User: The target is a bacterial NADPH-dependent FMN reductase: MKKILVFGASNSKNSINQKLAEYAASLIPDSNNTILDINNFEMPIYSIDRENKDGIHPLAYKFKKIVKEHDALIISLAEHNGSYTVAFKNIFDWISRINDGSLWYDKPVLLLSTSPGARGARTILNMAKITFSMLSKGEIISFSLPEFDKNFEDGNGIVDELLRNELKLCVKQFIEII

The starting design is a 63-residue minibinder: MTTTEQIAQTEGQIADVEAQIRAADGAGDEEESDRLIFLYRRLMSKLDRLLPRAAFEAFLRGE

Folding the sequences together gives this model.
């Protein structure tokens, strides 16, 4: 049974990206899913001065250890001003200082995004595909859900038939590589 | 063909493929639907490359 680490890359209480990540994970049969809340990894904003004074933050080590203990990841990205949320970027910056392996330890990633708007956070999704591919050898399969409020219902998941079948195909591909 | 013209062509191709997917789904033809979704995703990826390129070209022209 594969262990899948699942989280939305947003610190919002009602994170739409957390909902999408959990929904995608629910489409995988016979997996052991860990639903991570990135709010448990709130750290001071990364700076070289903080690292030099106090070393790498303990929560950064905890986060990387959790990643290392899993076989694959499902990450849904939120987009703030064309980029990552500050909450996720800060985790990324802190863990990048740990020299014990590559980003995500070369593990497969189902990389998702969603937003209320028509673009479905595609800007950060496309940028992250490039960044993660430069820092990790693990295969990345990606999917964007536009117009979250229209296309997603709590309890039912993706309600648009085309978008639902697209995600199911992405999950099928992801299952083949994990 | 200009980047703007390539965008319009790609958008037309996407609309055509979307209609074909809906028809395949309505017919219960899952294999054809999956094949068309692969094509749809390739067209969307092409559009994702063209849109920033058009914005950058417009910026260079002072638009």
């Amino acid at each position: 049974m594969k262990k899948i680490l699942v989280f939305g890359a947003s610190n919002s209480k009602n994170s739409i990206n957390q909902k999408l990540a959990e929904y995608a994970a629910s489409l995988i049969p016979d997996s052991n899913n860990t639903i991570l809340d990135i709010n448990n990894f709130e750290m001071p904003i990364y700076s070289i001065d903080r690292e030099n004074k106090d070393g790498i933050h303990p929560l950064a080590y905890k986060f990387k250890k959790i990643v290392k203990e899993h076989d694959a990841l499902i990450i849904s990205l939120a987009e703030h001003n064309g980029s990552y949320t500050v909450a996720f970027k800060n985790i990324f910056d802190w863990i990048s200082r740990i020299n014990d392996g590559s980003l995500w330890y070369d593990k497969p990633v189902l990389l998702l995004s969603t937003s209320p708007g028509a673009r479905g956070a595609r800007t950060i999704l496309n940028m992250a595909k490039i960044t993660f591919s430069m820092l990790s050898k693990g295969e990345i399969i990606s999917f964007s859900l536009p117009e979250f409020d229209k296309n997603f219902e709590d309890g039912n998941g993706i309600v648009d038939e085309l978008l639902r079948n697209e995600l199911k195909l992405c999950v099928k591909q992801f299952i083949e590589i994990i | 063909m200009t980047t703007t013209e390539q965008i319009a062509q790609t958008e037309g191709q996407i609309a055509d493929v979307e209609a074909q997917i809906r028809a395949a789904d309505g017919a219960g033809d899952e294999e054809e639907s999956d094949r068309l979704i692969f094509l749809y995703r390739r067209l969307m990826s092409k559009l994702d490359r063209l849109l920033p390129r058009a914005a950058f070209e417009a910026f260079l022209r002072g638009e």

Where does it sit on the target?

Advisor: Two binder helices lie against a mostly helical site. There, the target's hydrophobic L162 and L169 sit among polar and charged residues, including E161, N165, E166, K172 and Q173. The site also takes in the target's D160 in a loop, S142 on a strand, and the helical R122 and N126. All structures here are computed, and each mutation's effect is inferred from the predicted interface rather than measured.

User: The first step is R to H at position 41, on binder helix 2. Is the predicted effect on affinity enhancing, neutral or detrimental?

Advisor: Binder R41 lies against target E166, forms a salt bridge with it, and hydrogen-bonds to the backbone of target S142. The mutation is predicted to be strongly detrimental. No reliable bound pose emerges, probably because histidine is too short to reproduce those links.

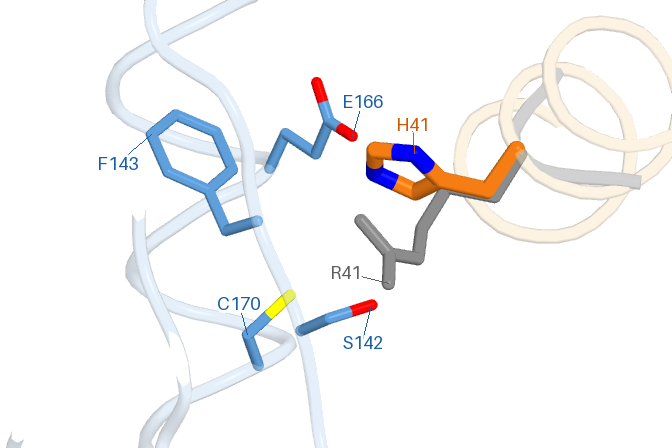
R to H at position 41 near target S142 and E166, with the old side chain gray, the new one orange and target residues blue. In every panel, a dashed line is a polar contact in that particular model; the text counts only contacts that most of the models share.

User: Does Y to L at position 40 hurt predicted binding?

Advisor: Binder Y40, on helix 2, rests on target L162 and E166. Yes, the mutation is predicted to hurt badly. The variant cannot be placed with confidence, which suggests that a hydrophobic side chain alone does not replace tyrosine here.

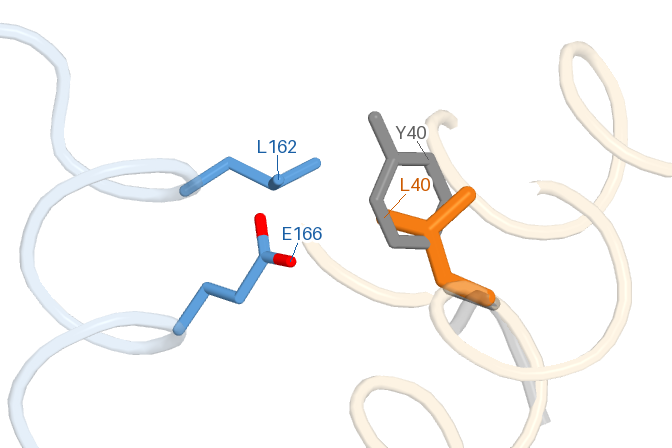
Y to L at position 40, with target L162 and E166.

User: How does R to K at position 41 affect the computed favourability of binding?

Advisor: Binder R41 links target E166 to the S142 backbone. Computed favourability drops sharply, leaving no dependable pose. Lysine keeps the positive charge, so arginine's longer reach and its several hydrogen-bond donors seem to matter as well.

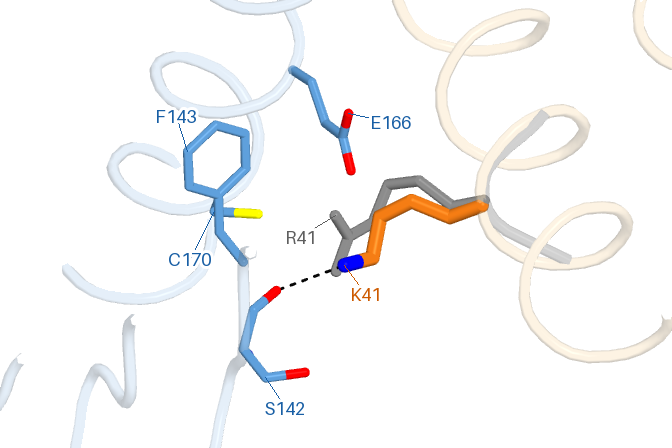
R to K at position 41, with target S142, F143 and E166.

User: Is binding expected to be tighter or looser after E to W at position 18?

Advisor: Binder E18, on helix 1, touches target L162. Binding is expected to be much looser, and the binder's placement becomes uncertain. A large hydrophobic ring might seem a natural partner for leucine, but it may not fit the space glutamate occupies.

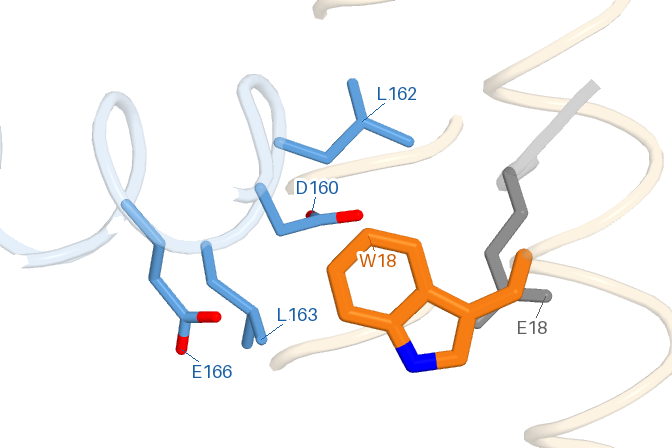
E to W at position 18, with target D160, L162, L163 and E166.

User: Would Y to F at position 40 make modelled binding weaker or stronger than in the best design so far?

Advisor: That is still the starting design, whose Y40 meets target L162 and E166. Modelled binding is far weaker, with no trustworthy pose. Phenylalanine lacks only the hydroxyl, so that group appears important, although the contacts show no hydrogen bond to explain why.

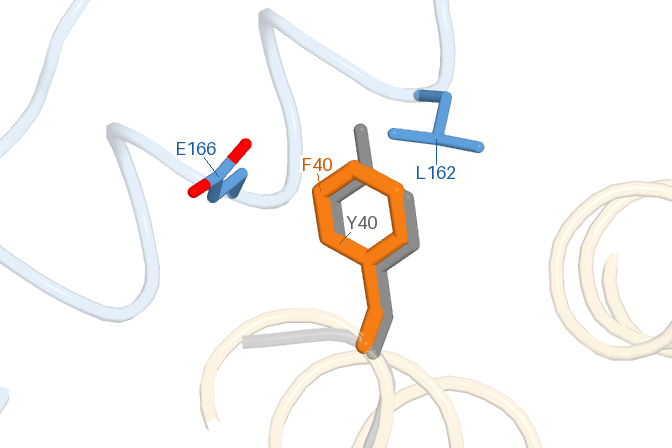
Y to F at position 40, with target L162 and E166.

User: After E to D at position 18, is the binder predicted to bind more or less avidly?

Advisor: Binder E18 sits against target L162. The prediction is much less avid binding, without a settled pose. Aspartate keeps the charge but is one carbon shorter, so glutamate's particular length and shape may be what suits this spot.

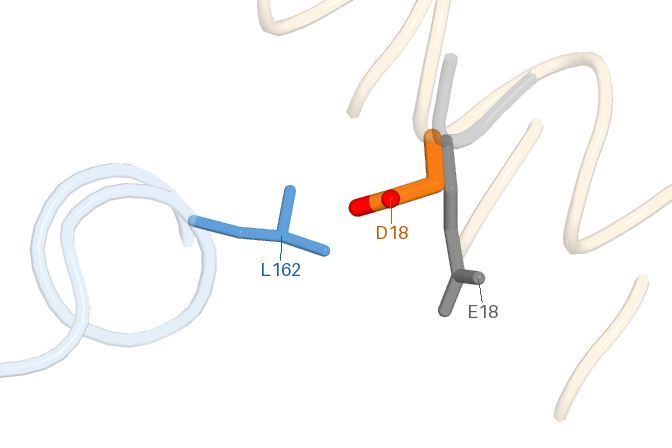
E to D at position 18, with target L162.

User: How would you classify R to Y at position 41 for predicted affinity: enhancing, neutral or detrimental?

Advisor: Binder R41 engages both target E166 and the S142 backbone. The predicted effect is severely detrimental, and no convincing complex forms. Tyrosine is large and can donate a hydrogen bond, but presumably cannot stand in for arginine's charged, branched tip.

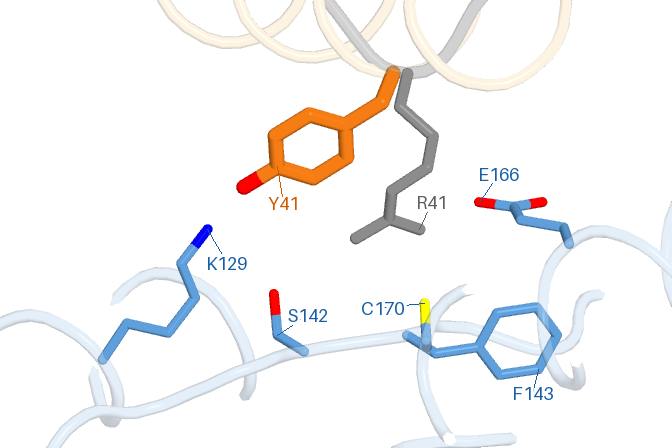
R to Y at position 41, with target K129, S142 and E166.

User: Does D to E at position 34 harm binding in the predictions?

Advisor: Binder D34, on helix 2, forms a salt bridge with target K172. No, the mutation helps predicted binding and is carried forward. E34 keeps the bridge and also touches target L169. Its extra carbon probably lets it lie against the leucine while still reaching the lysine.

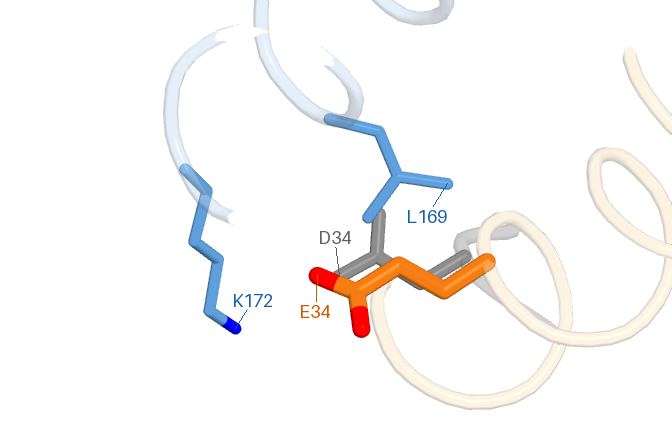
D to E at position 34, with target L169 and K172.

User: What happens to the computed favourability of binding with I to Q at position 37?

Advisor: Binder I37, on helix 2, nestles among target N165, E166 and L169. Computed favourability falls far below that of the E34 design, and the pose is unreliable. A flexible, polar amide is likely a poor substitute for a compact hydrophobic group in the middle of the interface.

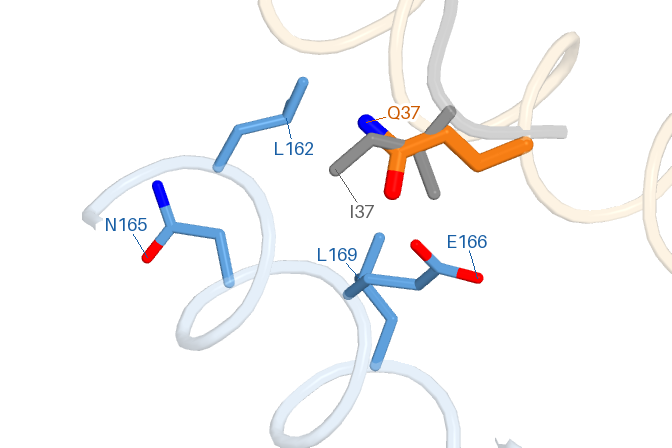
I to Q at position 37, with target L162, N165, E166 and L169.

User: Tighter or looser predicted binding after F to R at position 38?

Advisor: Binder F38, on helix 2, contacts target L169 and Q173. Predicted binding is tighter, so R38 joins E34 in the best design so far. Arginine retains only the L169 contact and gains no salt bridge, so the contacts do not explain the improvement.

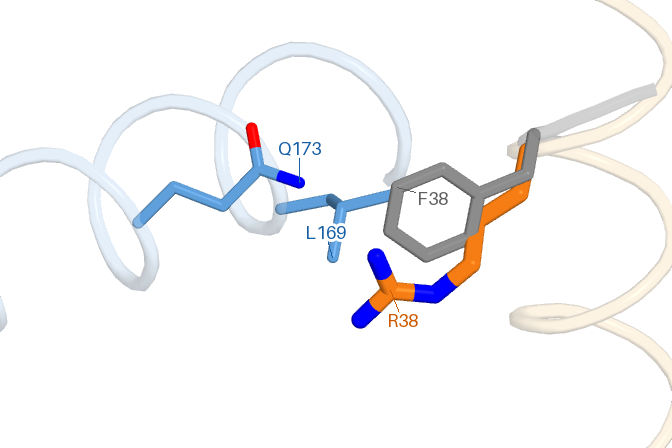
F to R at position 38, with target L169 and Q173.

User: On this background, would R to H at position 41 be expected to bind more weakly or more strongly?

Advisor: Binder R41 still holds target E166 and the S142 backbone. Far more weakly, by the prediction, again without a credible pose. The nearby binder R38 apparently cannot make up for losing arginine here.

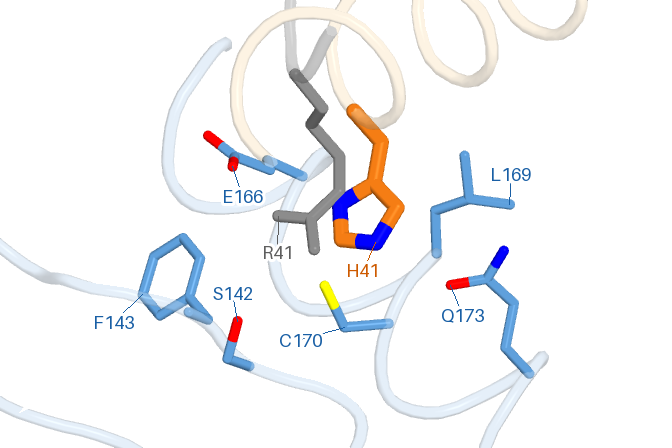
R to H at position 41, with target S142, E166, L169 and Q173.

User: And with N in its place, R to N at position 41, is modelled binding more or less avid?

Advisor: The same links from binder R41 to target S142 and E166 are involved. Modelled binding is much less avid, and no clear docking arrangement emerges. Asparagine can hydrogen-bond, but it is neutral and probably too short to span the two partners.

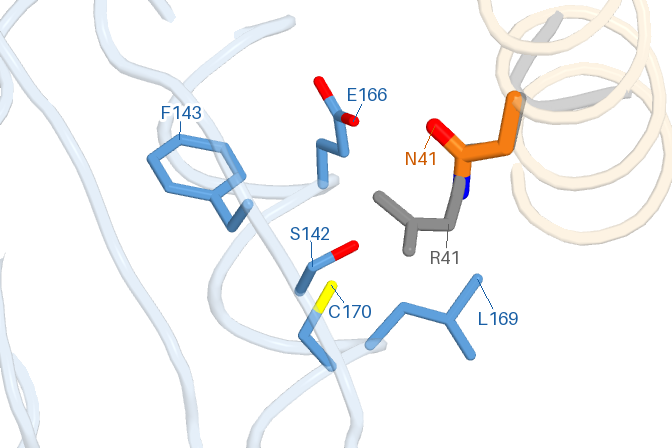
R to N at position 41, with target S142, F143 and E166.

User: Is D to L at position 25 enhancing, neutral or detrimental for predicted affinity?

Advisor: In the best design so far, binder D25 on helix 1 hydrogen-bonds to target N165 and lies against target E161, another negative residue. The mutation is predicted to be enhancing, and it is kept alongside E34 and R38. L25 touches both E161 and N165. Relief of charge repulsion, together with nonpolar packing, likely outweighs the lost hydrogen bond.

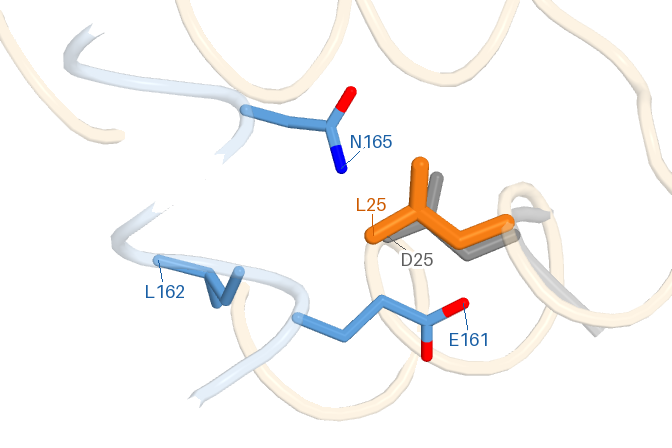
D to L at position 25, with target E161, L162 and N165.

User: Does R to W at position 38 hurt modelled binding?

Advisor: Binder R38 leans on target L169. No, modelled binding is essentially unchanged, and R38 stays. Tryptophan contacts target Q173 instead, perhaps trading one contact for a comparable one. Positive charge therefore seems not to be required here.

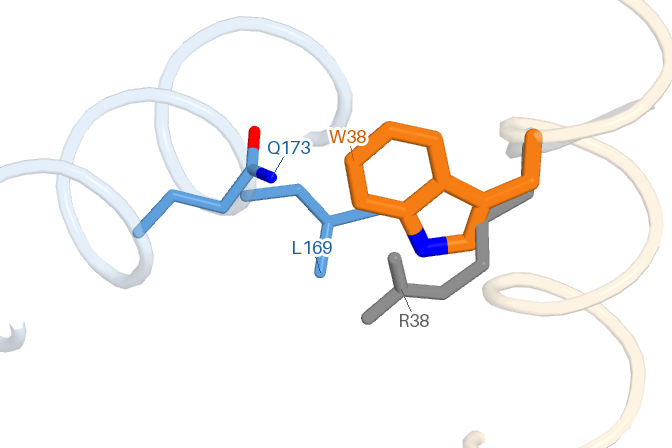
R to W at position 38, with target L169 and Q173.

User: How does the computed favourability of binding respond to R to E at position 22?

Advisor: Binder R22, on helix 1, forms a salt bridge with target D160 and touches target L162. Computed favourability goes down steeply. E22 makes no consistent target contact, and two other contacts disappear: binder Y40 with target E166, and binder M44 with target R122. Reversing the charge near the target's acidic D160 and E161 probably causes repulsion that shifts the binder more widely.

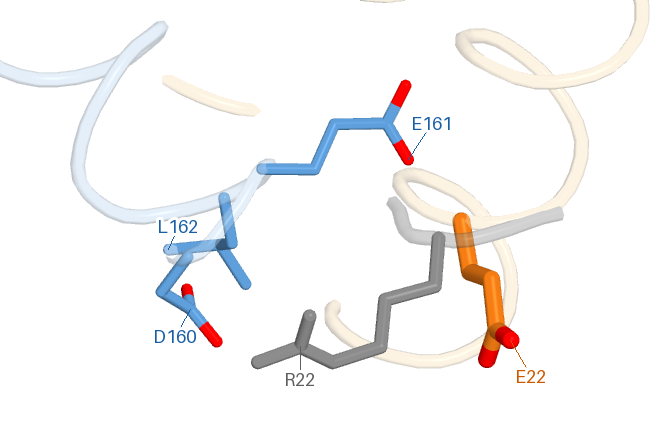
R to E at position 22, with target D160, E161 and L162.

User: With L25, E34 and R38 in the binder, should I expect tighter or looser binding from I to Q at position 37?

Advisor: Binder I37 remains seated against target N165, E166 and L169. Predicted binding is far looser, with no well-defined pose. The gains elsewhere do not seem to offset the loss of this hydrophobic packing.

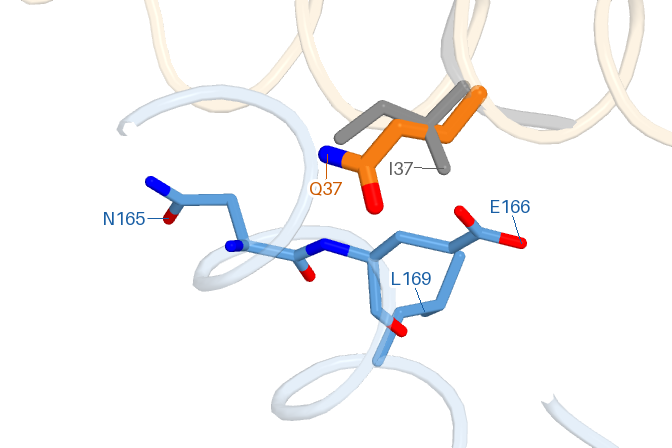
I to Q at position 37, with target N165, E166 and L169.

User: Which design ranks best overall?

Advisor: The one combining D to L at position 25, D to E at position 34 and F to R at position 38. It ranks far above the start and has a confidently predicted interface.

Its sequence is: MTTTEQIAQTEGQIADVEAQIRAALGAGDEEESERLIRLYRRLMSKLDRLLPRAAFEAFLRGE

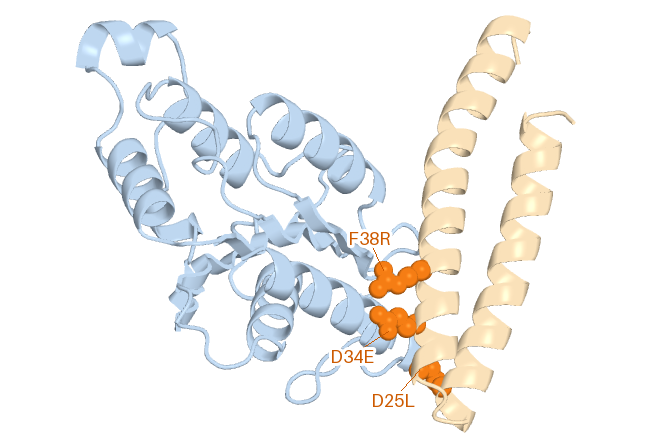
The whole final complex, with the target pale blue, the binder pale orange and the side chains that differ from the start as orange spheres.

User: What does this target want from a binder?

Advisor: The predictions favour packing over the target's L162 and L169, with matching charges around them. On binder helix 2, that means hydrophobic I37, tyrosine at position 40, and arginine at position 41 to join target E166 and the S142 backbone. Glutamate at position 34 reaches both target K172 and L169, while position 38 takes arginine or tryptophan about equally well. Binder M44 and D48 meet target R122, and D48 also bonds to target N126, though neither position is tested.

On binder helix 1, the predictions favour E18 against target L162, which the untested binder I21 also touches, a positive R22 facing target D160, and an uncharged leucine at position 25 beside target E161.

They argue against acidic residues at binder positions 22 and 25, glutamine at 37, and tryptophan or aspartate at 18. Even conservative swaps deserve caution: lysine at 41 and phenylalanine at 40 each bring a large loss in predicted binding.